Side-chain choices for a minibinder against a sliding clamp domain protein

The starting design is a helical minibinder of 78 residues, set against a mostly loop-covered surface of its target, a DNA polymerase III beta sliding clamp central domain-containing protein from Pseudomonadota. All structures and binding outcomes here are computed, not measured.

Target sequence: MTNVQQPKQATIDGSPDPNEPSPNMIVRVNAMAVKLVYPFIAQNDIRYYLNGINIRPLEDDTVMLVATDGHRYIVARDLNGFAEKEVVVSISKDALKHAANAKHTLDVMSNGSAMISDEVAQPLFIQPGNSLIDGDFPRIERVASTIGYQEGISGAINPKYLNDALSIAKNFGGSIRFFTRDSDSPLTFVLGGLGDMECFGGIMKLRDSFEALPTWFPKPTEAATLAEF

Starting design: MTDKEKFAELGKEVIEEALKKGLKKKDAYMLAILALQLFKGMSASAFKKAAADFPEELADKILKKADEMIKNGEIKKK

This is the structural model for those sequences.
């Protein structure tokens, strides 16, 4: 049994195929920004473009990374990265194992090859196949509006989504600050202490939660309240 | 300082110099990648060909730096 295929017409002088453009790097972003937004990516959503990270250039020559599953969103900004155009990139958990510090990068090529590289541009992990997801990522600017928000927490929140936001802040050694608006608006959070990255996100409030403060808890008397504090 | 840390600092310096000369971020990063390949043993001839579309002043500074590092024993000539 033989299963070896010998390549035909190996490139003798290394000349490229004139009908095939050479791949070039179209995205380079801080791998920590990828790790930061990763928990918010949809898991096997039929809207397949939600199963990746949206990466796009901003007008100030910085890069924005967005992840959402429709119930929450996160937006990271990489002050030092570049992107030639908007893309949606599939990122595996195995790739993230190689995202160990802020000197590592996610590099994406025009042919869809994606890899985690170290501080000297050596690939640490190359994702198999084409990592570009074909599809239009939703415009989250309307949901992610910060107009009319006040500092604070209100509404009923899915505790898993809140825990994910808290875990991100904890893992990056940063602070988290919350902002809220009406019951139809997300609970918004801003992460601090991220160096050359910026991050905020939002968690949709639960619509049908009707929990109220208990009426069974004994009410203080005016004097007893003062004495007990 | 490890060799990897030294090369990472050199790559950062190439990026900063290229940005000061007005290159876009992509071009600055591509030049830094080429410079790192030169420092790791790419021939000066191959580097000159690969860097032909970059400003000659920047490419010449990188070549000069590599020659200094060879003379100082910090990298090996190929």
């Amino acid at each position: 049994m033989t299963n070896v295929q010998q390549p035909k017409q190996a490139t003798i002088d290394g000349s490229p195929d004139p009908n095939e453009p050479s791949p070039n790097m179209i995205v380079r972003v801080n791998a920590m920004a990828v790790k930061l937004v990763y928990p918010f990516i949809a898991q096997n959503d039929i809207r397949y473009y939600l199963n990746g990270i949206n990466i796009r250039p901003l007008e100030d020559d910085t890069v924005m990374l967005v992840a959402t599953d429709g119930h929450r969103y996160i937006v990271a900004r990489d002050l030092n990265g570049f992107a030639e155009k908007e893309v949606v990139v599939s990122i595996s958990k195995d790739a993230l194992k190689h995202a160990a510090n802020a000197k590592h990068t996610l590099d994406v090529m025009s042919n869809g090859s994606a890899m985690i590289s170290d501080e000297v541009a050596q690939p640490l992990f190359i994702q198999p196949g084409n990592s570009l997801i074909d599809g239009d990522f939703p415009r989250i600017e309307r949901v992610a509006s910060t107009i009319g928000y006040q500092e604070g927490i209100s509404g009923a929140i899915n505790p898993k989504y809140l825990n994910d936001a808290l875990s991100i802040a904890k893992n990056f050694g940063g602070s988290i600050r919350f902002f809220t608006r009406d019951s139809d608006s997300p609970l918004t959070f801003v992460l601090g202490g991220l160096g050359d990255m910026e991050c905020f996100g939002g968690i949709m409030k639960l619509r049908d939660s009707f929990e109220a403060l208990p009426t069974w808890f004994p009410k203080p008397t005016e004097a007893a309240t003062l004495a007990e504090f | 300082m490890t060799d990897k840390e030294k090369f990472a600092e050199l790559g950062k310096e190439v990026i900063e110099e290229a940005l000061k000369k007005g290159l876009k971020k992509k071009d600055a990063y591509m030049l830094a990648i080429l410079a790192l390949q030169l420092f790791k043993g790419m021939s000066a001839s191959a580097f000159k060909k690969a860097a032909a579309d970059f400003p000659e002043e920047l490419a010449d500074k990188i070549l000069k730096k590599a020659d200094e590092m060879i003379k100082n024993g910090e990298i090996k000539k190929k």

On the binder's first helix, Lys4 and Ala8 face the target loop around Glu119. Its second helix supplies the rest of the interface: Lys25, Lys26, Tyr29 and Met30 meet the region around target Phe82 and Met25, while Ile33, Leu36 and Lys40 lie along target Val120 and Ala121.

Round 1. How does the binder fare with p.Lys26Asp + p.Lys40Glu?

Prediction: It ranks far worse than the start. Binder Lys26 had a salt bridge to target Glu84, and binder Lys40 a hydrogen bond to the backbone of target Val120. Carboxylates can replace neither, which may explain why the variant cannot be placed reliably.

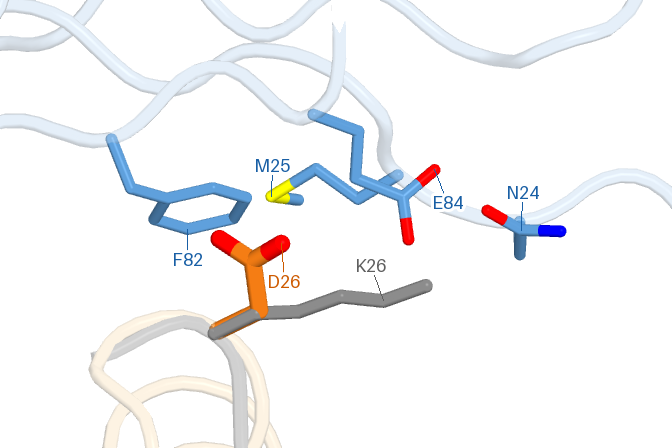
The mutation p.Lys26Asp is overlaid on the earlier pose, with the old side chain gray, the new one orange, and target residues including Asn24 and Glu84 blue. Only one of the repeated predictions is pictured each time, with dashes for its possible hydrogen bonds; some don't hold up in repeat predictions, and the text doesn't count them.

Round 2. What follows from p.Ala8Glu + p.Tyr29Phe?

Prediction: Predicted binding is greatly reduced, and the pose is uncertain. Phenylalanine lacks the hydroxyl with which binder Tyr29 bonds to the backbone of target Asn80, while binder Glu8 would put an acid beside target Glu119. Either could be responsible.

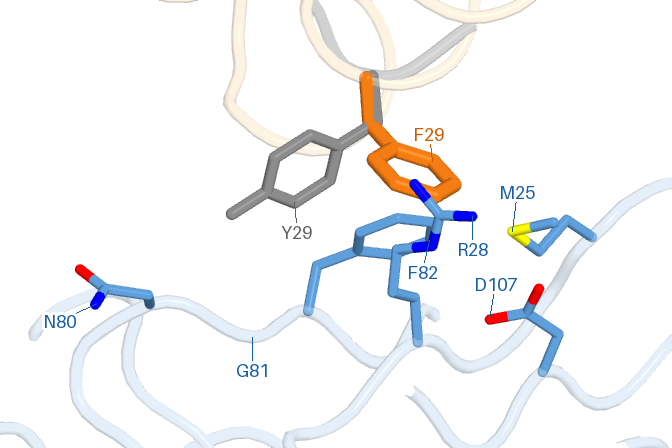
An overlay shows p.Tyr29Phe near target Arg28, Asn80 and Phe82.

Round 3. What about p.Tyr29Glu + p.Met30Val?

Prediction: The pair ranks far worse, with no dependable placement. The binder gives up an aromatic ring lying against target Arg28 and Phe82 and a methionine reaching target Met25. Smaller side chains probably cover this surface poorly.

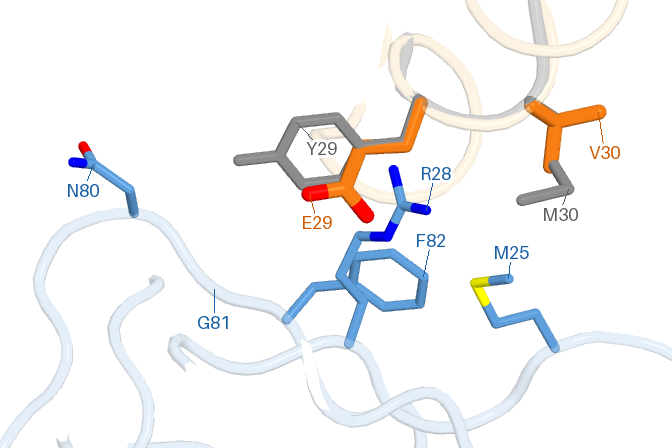
Both p.Tyr29Glu and p.Met30Val are overlaid beside target Met25, Arg28 and Phe82.

Round 4. How does p.Lys26Leu alone compare with the running best?

Prediction: It is much less likely to bind, by the model. Binder Lys26 rests on target Phe82, hydrogen bonds to target Asn24 and pairs with target Glu84. Leucine offers only hydrocarbon, and the unsettled pose suggests that this is not enough.

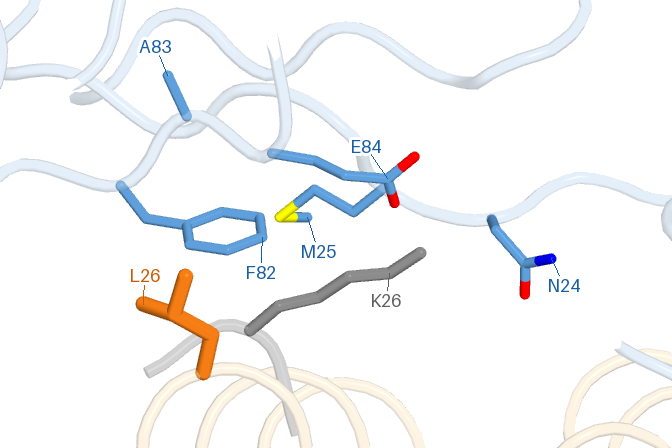
Target Asn24, Phe82 and Glu84 surround p.Lys26Leu.

Round 5. What happens with a polar residue there, p.Lys26Gln?

Prediction: This too ranks far worse and has no clear pose. Glutamine could in principle bond to target Asn24, but it has no charge to offer target Glu84, pointing to a need for the salt bridge.

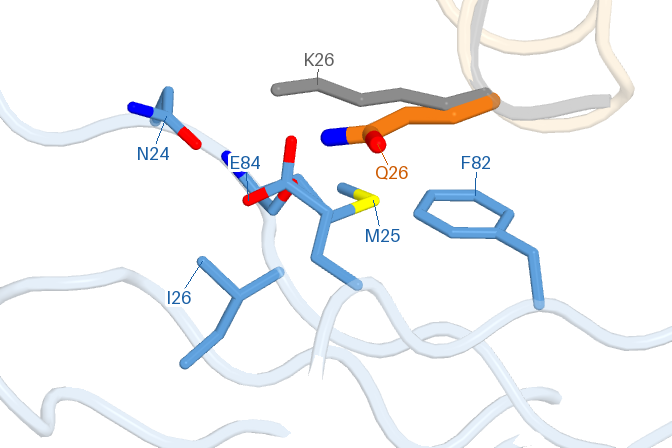
Here p.Lys26Gln is superimposed near target Asn24, Phe82 and Glu84.

Round 6. And with a small one, p.Lys26Ala?

Prediction: The mutation is predicted to be strongly deleterious, leaving the docking in doubt. Alanine is unlikely to clash, so the shared problem at binder position 26 appears to be the loss of lysine's reach and charge.

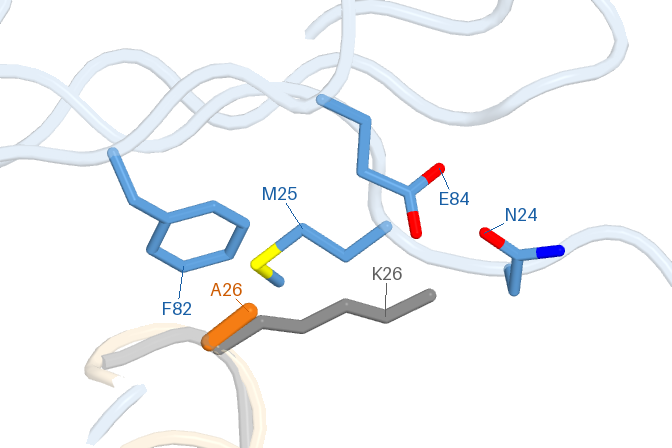
The overlay places p.Lys26Ala by target Phe82 and Glu84.

Round 7. What is the effect of p.Lys25Arg?

Prediction: Predicted binding falls sharply. Binder Lys25 donates hydrogen bonds to the backbone of target Asp61, Leu79 and Gly81. Arginine keeps the charge but yields no trustworthy pose, perhaps because its broad, flat tip cannot fit a site suited to a compact ammonium group.

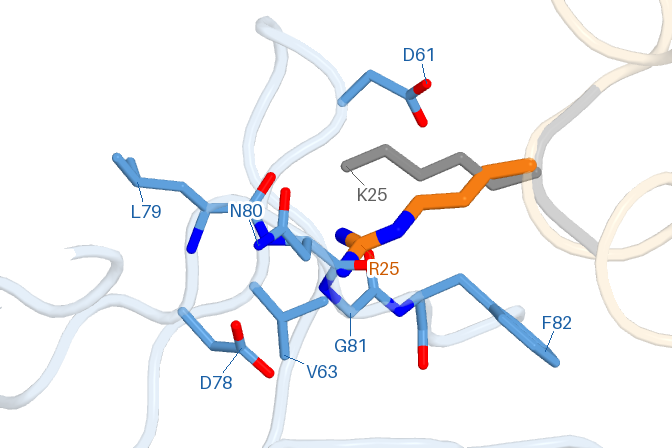
Target Asp61, Leu79 and Gly81 frame the overlaid p.Lys25Arg.

Round 8. On the first helix, how does p.Lys4Glu + p.Ala8Ile do?

Prediction: It ranks far worse, and its position is unresolved. The salt bridge from binder Lys4 to target Asp118 would become a repulsion, and isoleucine might crowd target Glu119. This round cannot separate the two.

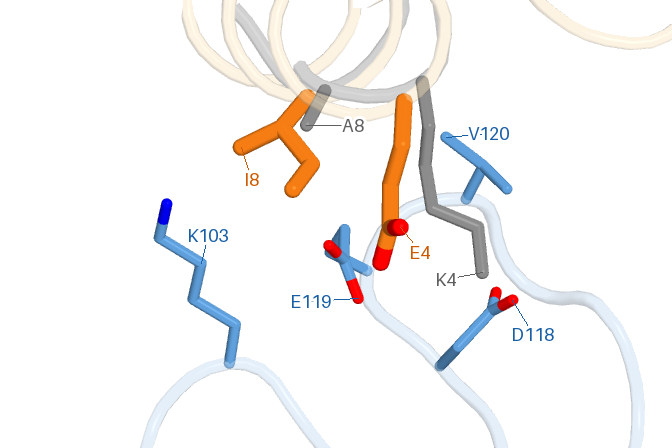
The pair p.Lys4Glu + p.Ala8Ile is superimposed beside target Asp118, Glu119 and Val120.

Round 9. What does p.Ile33Asp do?

Prediction: Predicted binding is greatly improved, and this variant becomes the running best. Binder Ile33 simply touched target Ala121. Aspartate keeps that contact and adds a salt bridge to Arg28 on a target strand, and the pose shifts. The new charge pair is the likely source of the gain.

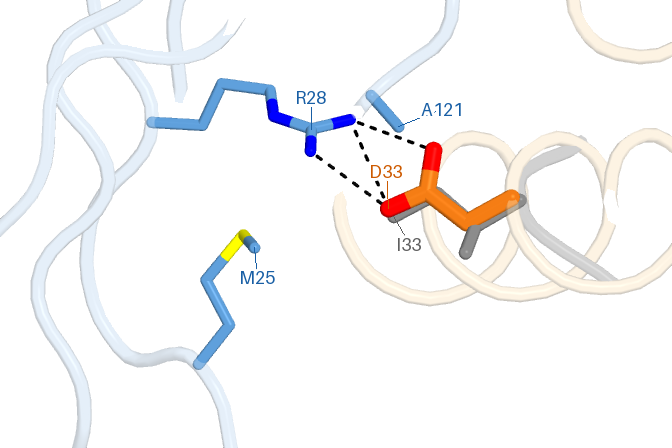
The mutation p.Ile33Asp appears with target Met25, Arg28 and Ala121.

Round 10. With binder Asp33 carried forward, how does p.Lys4Glu fare?

Prediction: It ranks far below the running best and cannot be placed with confidence. Here the charge reversal acts alone, supporting the idea that target Asp118 needs its positive partner and repels an acid at binder position 4.

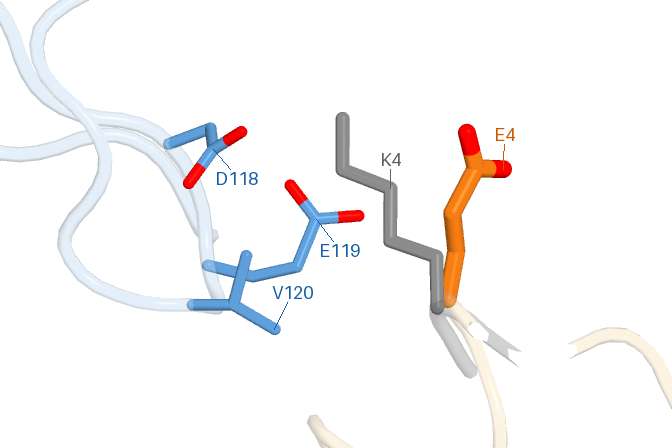
An overlay shows p.Lys4Glu against target Asp118, Glu119 and Val120.

Round 11. What comes of p.Ala8Gly + p.Asp33Ala?

Prediction: By the model, the variant is far less likely to bind, and no definite pose emerges. Binder Ala33 cannot form the salt bridge to target Arg28. Glycine also removes the methyl group touching target Glu119 and may loosen the first helix, so the cause could be shared.

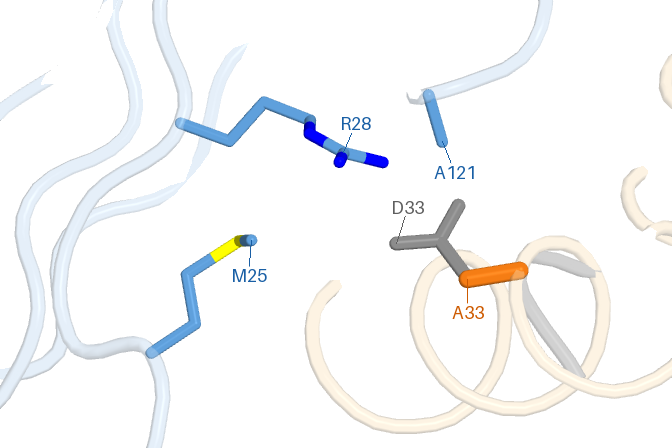
Target Arg28 and Ala121 flank the superimposed p.Asp33Ala.

Round 12. Where does p.Lys25Leu + p.Leu36Phe rank?

Prediction: It ranks far worse, with uncertain docking. Leucine cannot make the hydrogen bonds that tie binder Lys25 to the target backbone. A bulkier ring at binder position 36 may also fit poorly on target Val120, though neither effect is isolated.

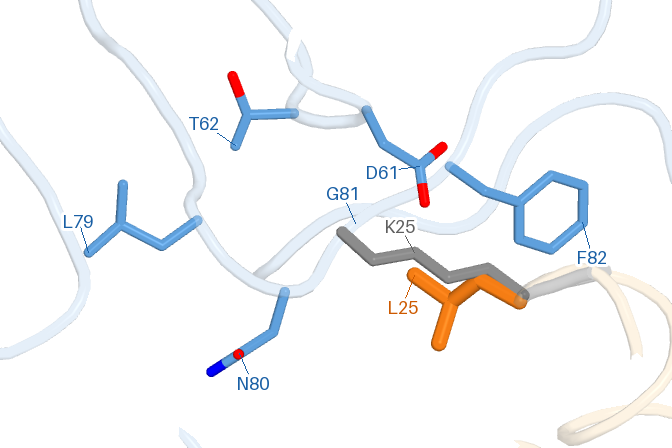
Here p.Lys25Leu is overlaid among target Asp61, Leu79 and Gly81.

Round 13. How does the running best respond to p.Lys26Met?

Prediction: Its predicted binding is much reduced, and the pose becomes unreliable. Methionine is long and flexible like lysine and could lie on target Phe82, but it cannot pair with target Glu84. Like every replacement tried here, it lacks the positive charge that seems to matter.

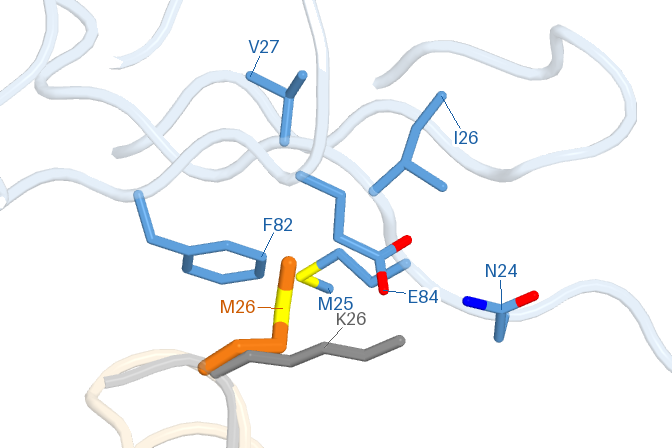
The overlay sets p.Lys26Met beside target Phe82 and Glu84.

Round 14. What results from p.Met30Lys + p.Asp33Glu?

Prediction: The combination is predicted to be strongly deleterious and has no settled placement. Lysine brings a charge to where binder Met30 touched target Met25. Glutamate remains acidic but may be too long to meet target Arg28 as aspartate did. Either could account for the drop.

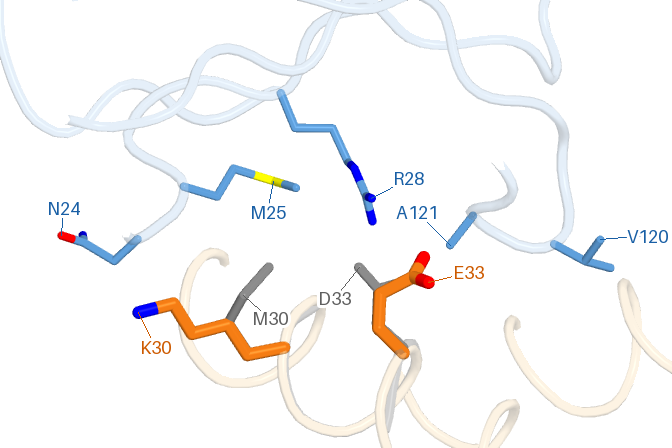
The pair p.Met30Lys + p.Asp33Glu is overlaid near target Met25, Arg28 and Ala121.

Round 15. How does p.Ile15Leu + p.Lys40Arg compare?

Prediction: It ranks better, and both mutations join the running best. Binder Arg40 keeps lysine's hydrogen bond to the backbone of target Val120 and now leans on target Gln122. Elsewhere, binder Gln37 gains a hydrogen bond to the backbone of target Glu20, and binder Met42 and Ser43 engage target Asn19. Binder position 15, on the first helix, has no consistent target contact before or after. It could still adjust helix packing, so the credit belongs to the pair.

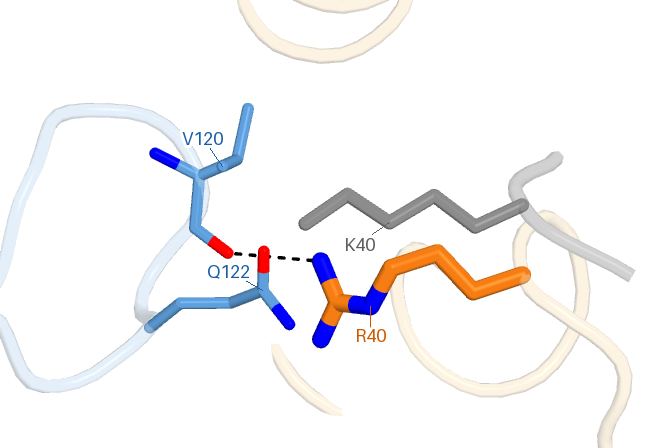
The mutation p.Lys40Arg is drawn with target Val120 and Gln122.

Round 16. What is the outcome of p.Tyr29Ile?

Prediction: Predicted binding is greatly reduced. Isoleucine still touches target Arg28 and Phe82 and adds target Met25, but the hydrogen bond to the backbone of target Asn80 is gone. Binder Lys25 also loses its contacts with target Leu79 and Asn80, and binder Lys26 its bond to target Asn24. Tyrosine may therefore help hold its neighbours in place.

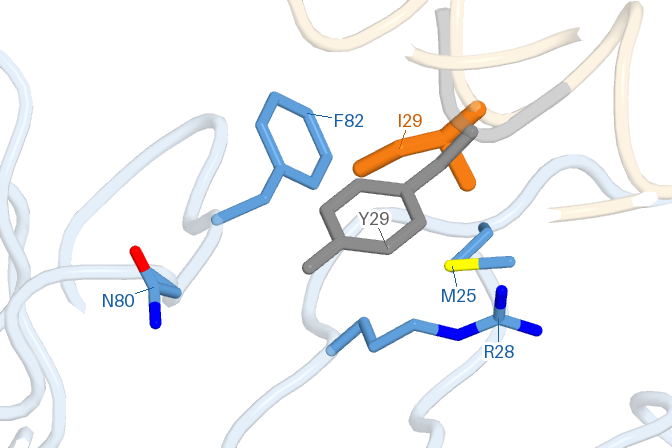
Target Met25, Arg28, Asn80 and Phe82 surround p.Tyr29Ile.

Round 17. What does p.Leu36Asp do?

Prediction: It ranks far worse, without a credible pose. Binder Leu36 sits against target Val120, and a short, charged side chain probably pays to shed water there while providing little nonpolar contact.

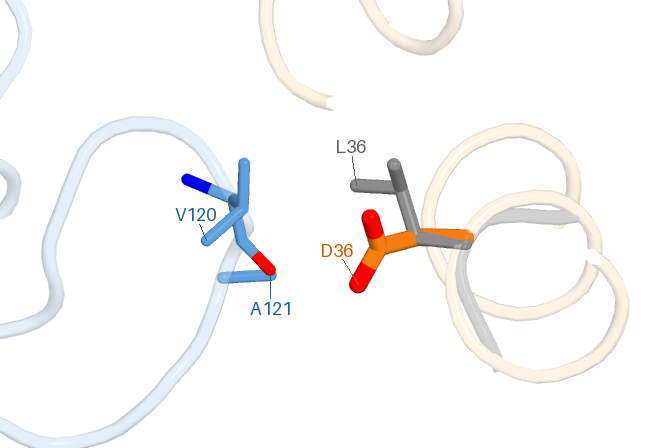
An overlay shows p.Leu36Asp next to target Val120 and Ala121.

The best design overall is that of round 15, which carries p.Ile15Leu + p.Ile33Asp + p.Lys40Arg. It ranks far better than the start, and its interface is predicted with confidence.

Final design: MTDKEKFAELGKEVLEEALKKGLKKKDAYMLADLALQLFRGMSASAFKKAAADFPEELADKILKKADEMIKNGEIKKK

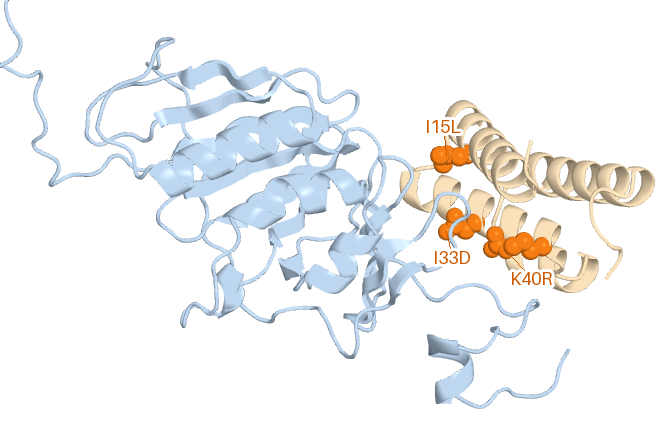
The whole final complex has the target in pale blue, the binder in pale orange, and side chains that differ from the start as orange spheres.

Against this target, the predictions favor well-placed polar groups on the binder: Lys4 opposite target Asp118, Lys26 opposite target Glu84, Asp33 opposite target Arg28, and Lys25 among the target's backbone carbonyls. They also favor binder Tyr29, which provides both a ring and a hydrogen bond, and nonpolar Leu36 against target Val120. Binder Arg40 is favored together with Leu15, while Ala8 and Met30 were never changed alone. The changes they disfavor in the binder are removing the positive charge at 26, placing an acid at 4 or 36, exchanging lysine for arginine at 25, and trading tyrosine for a purely aliphatic side chain at 29.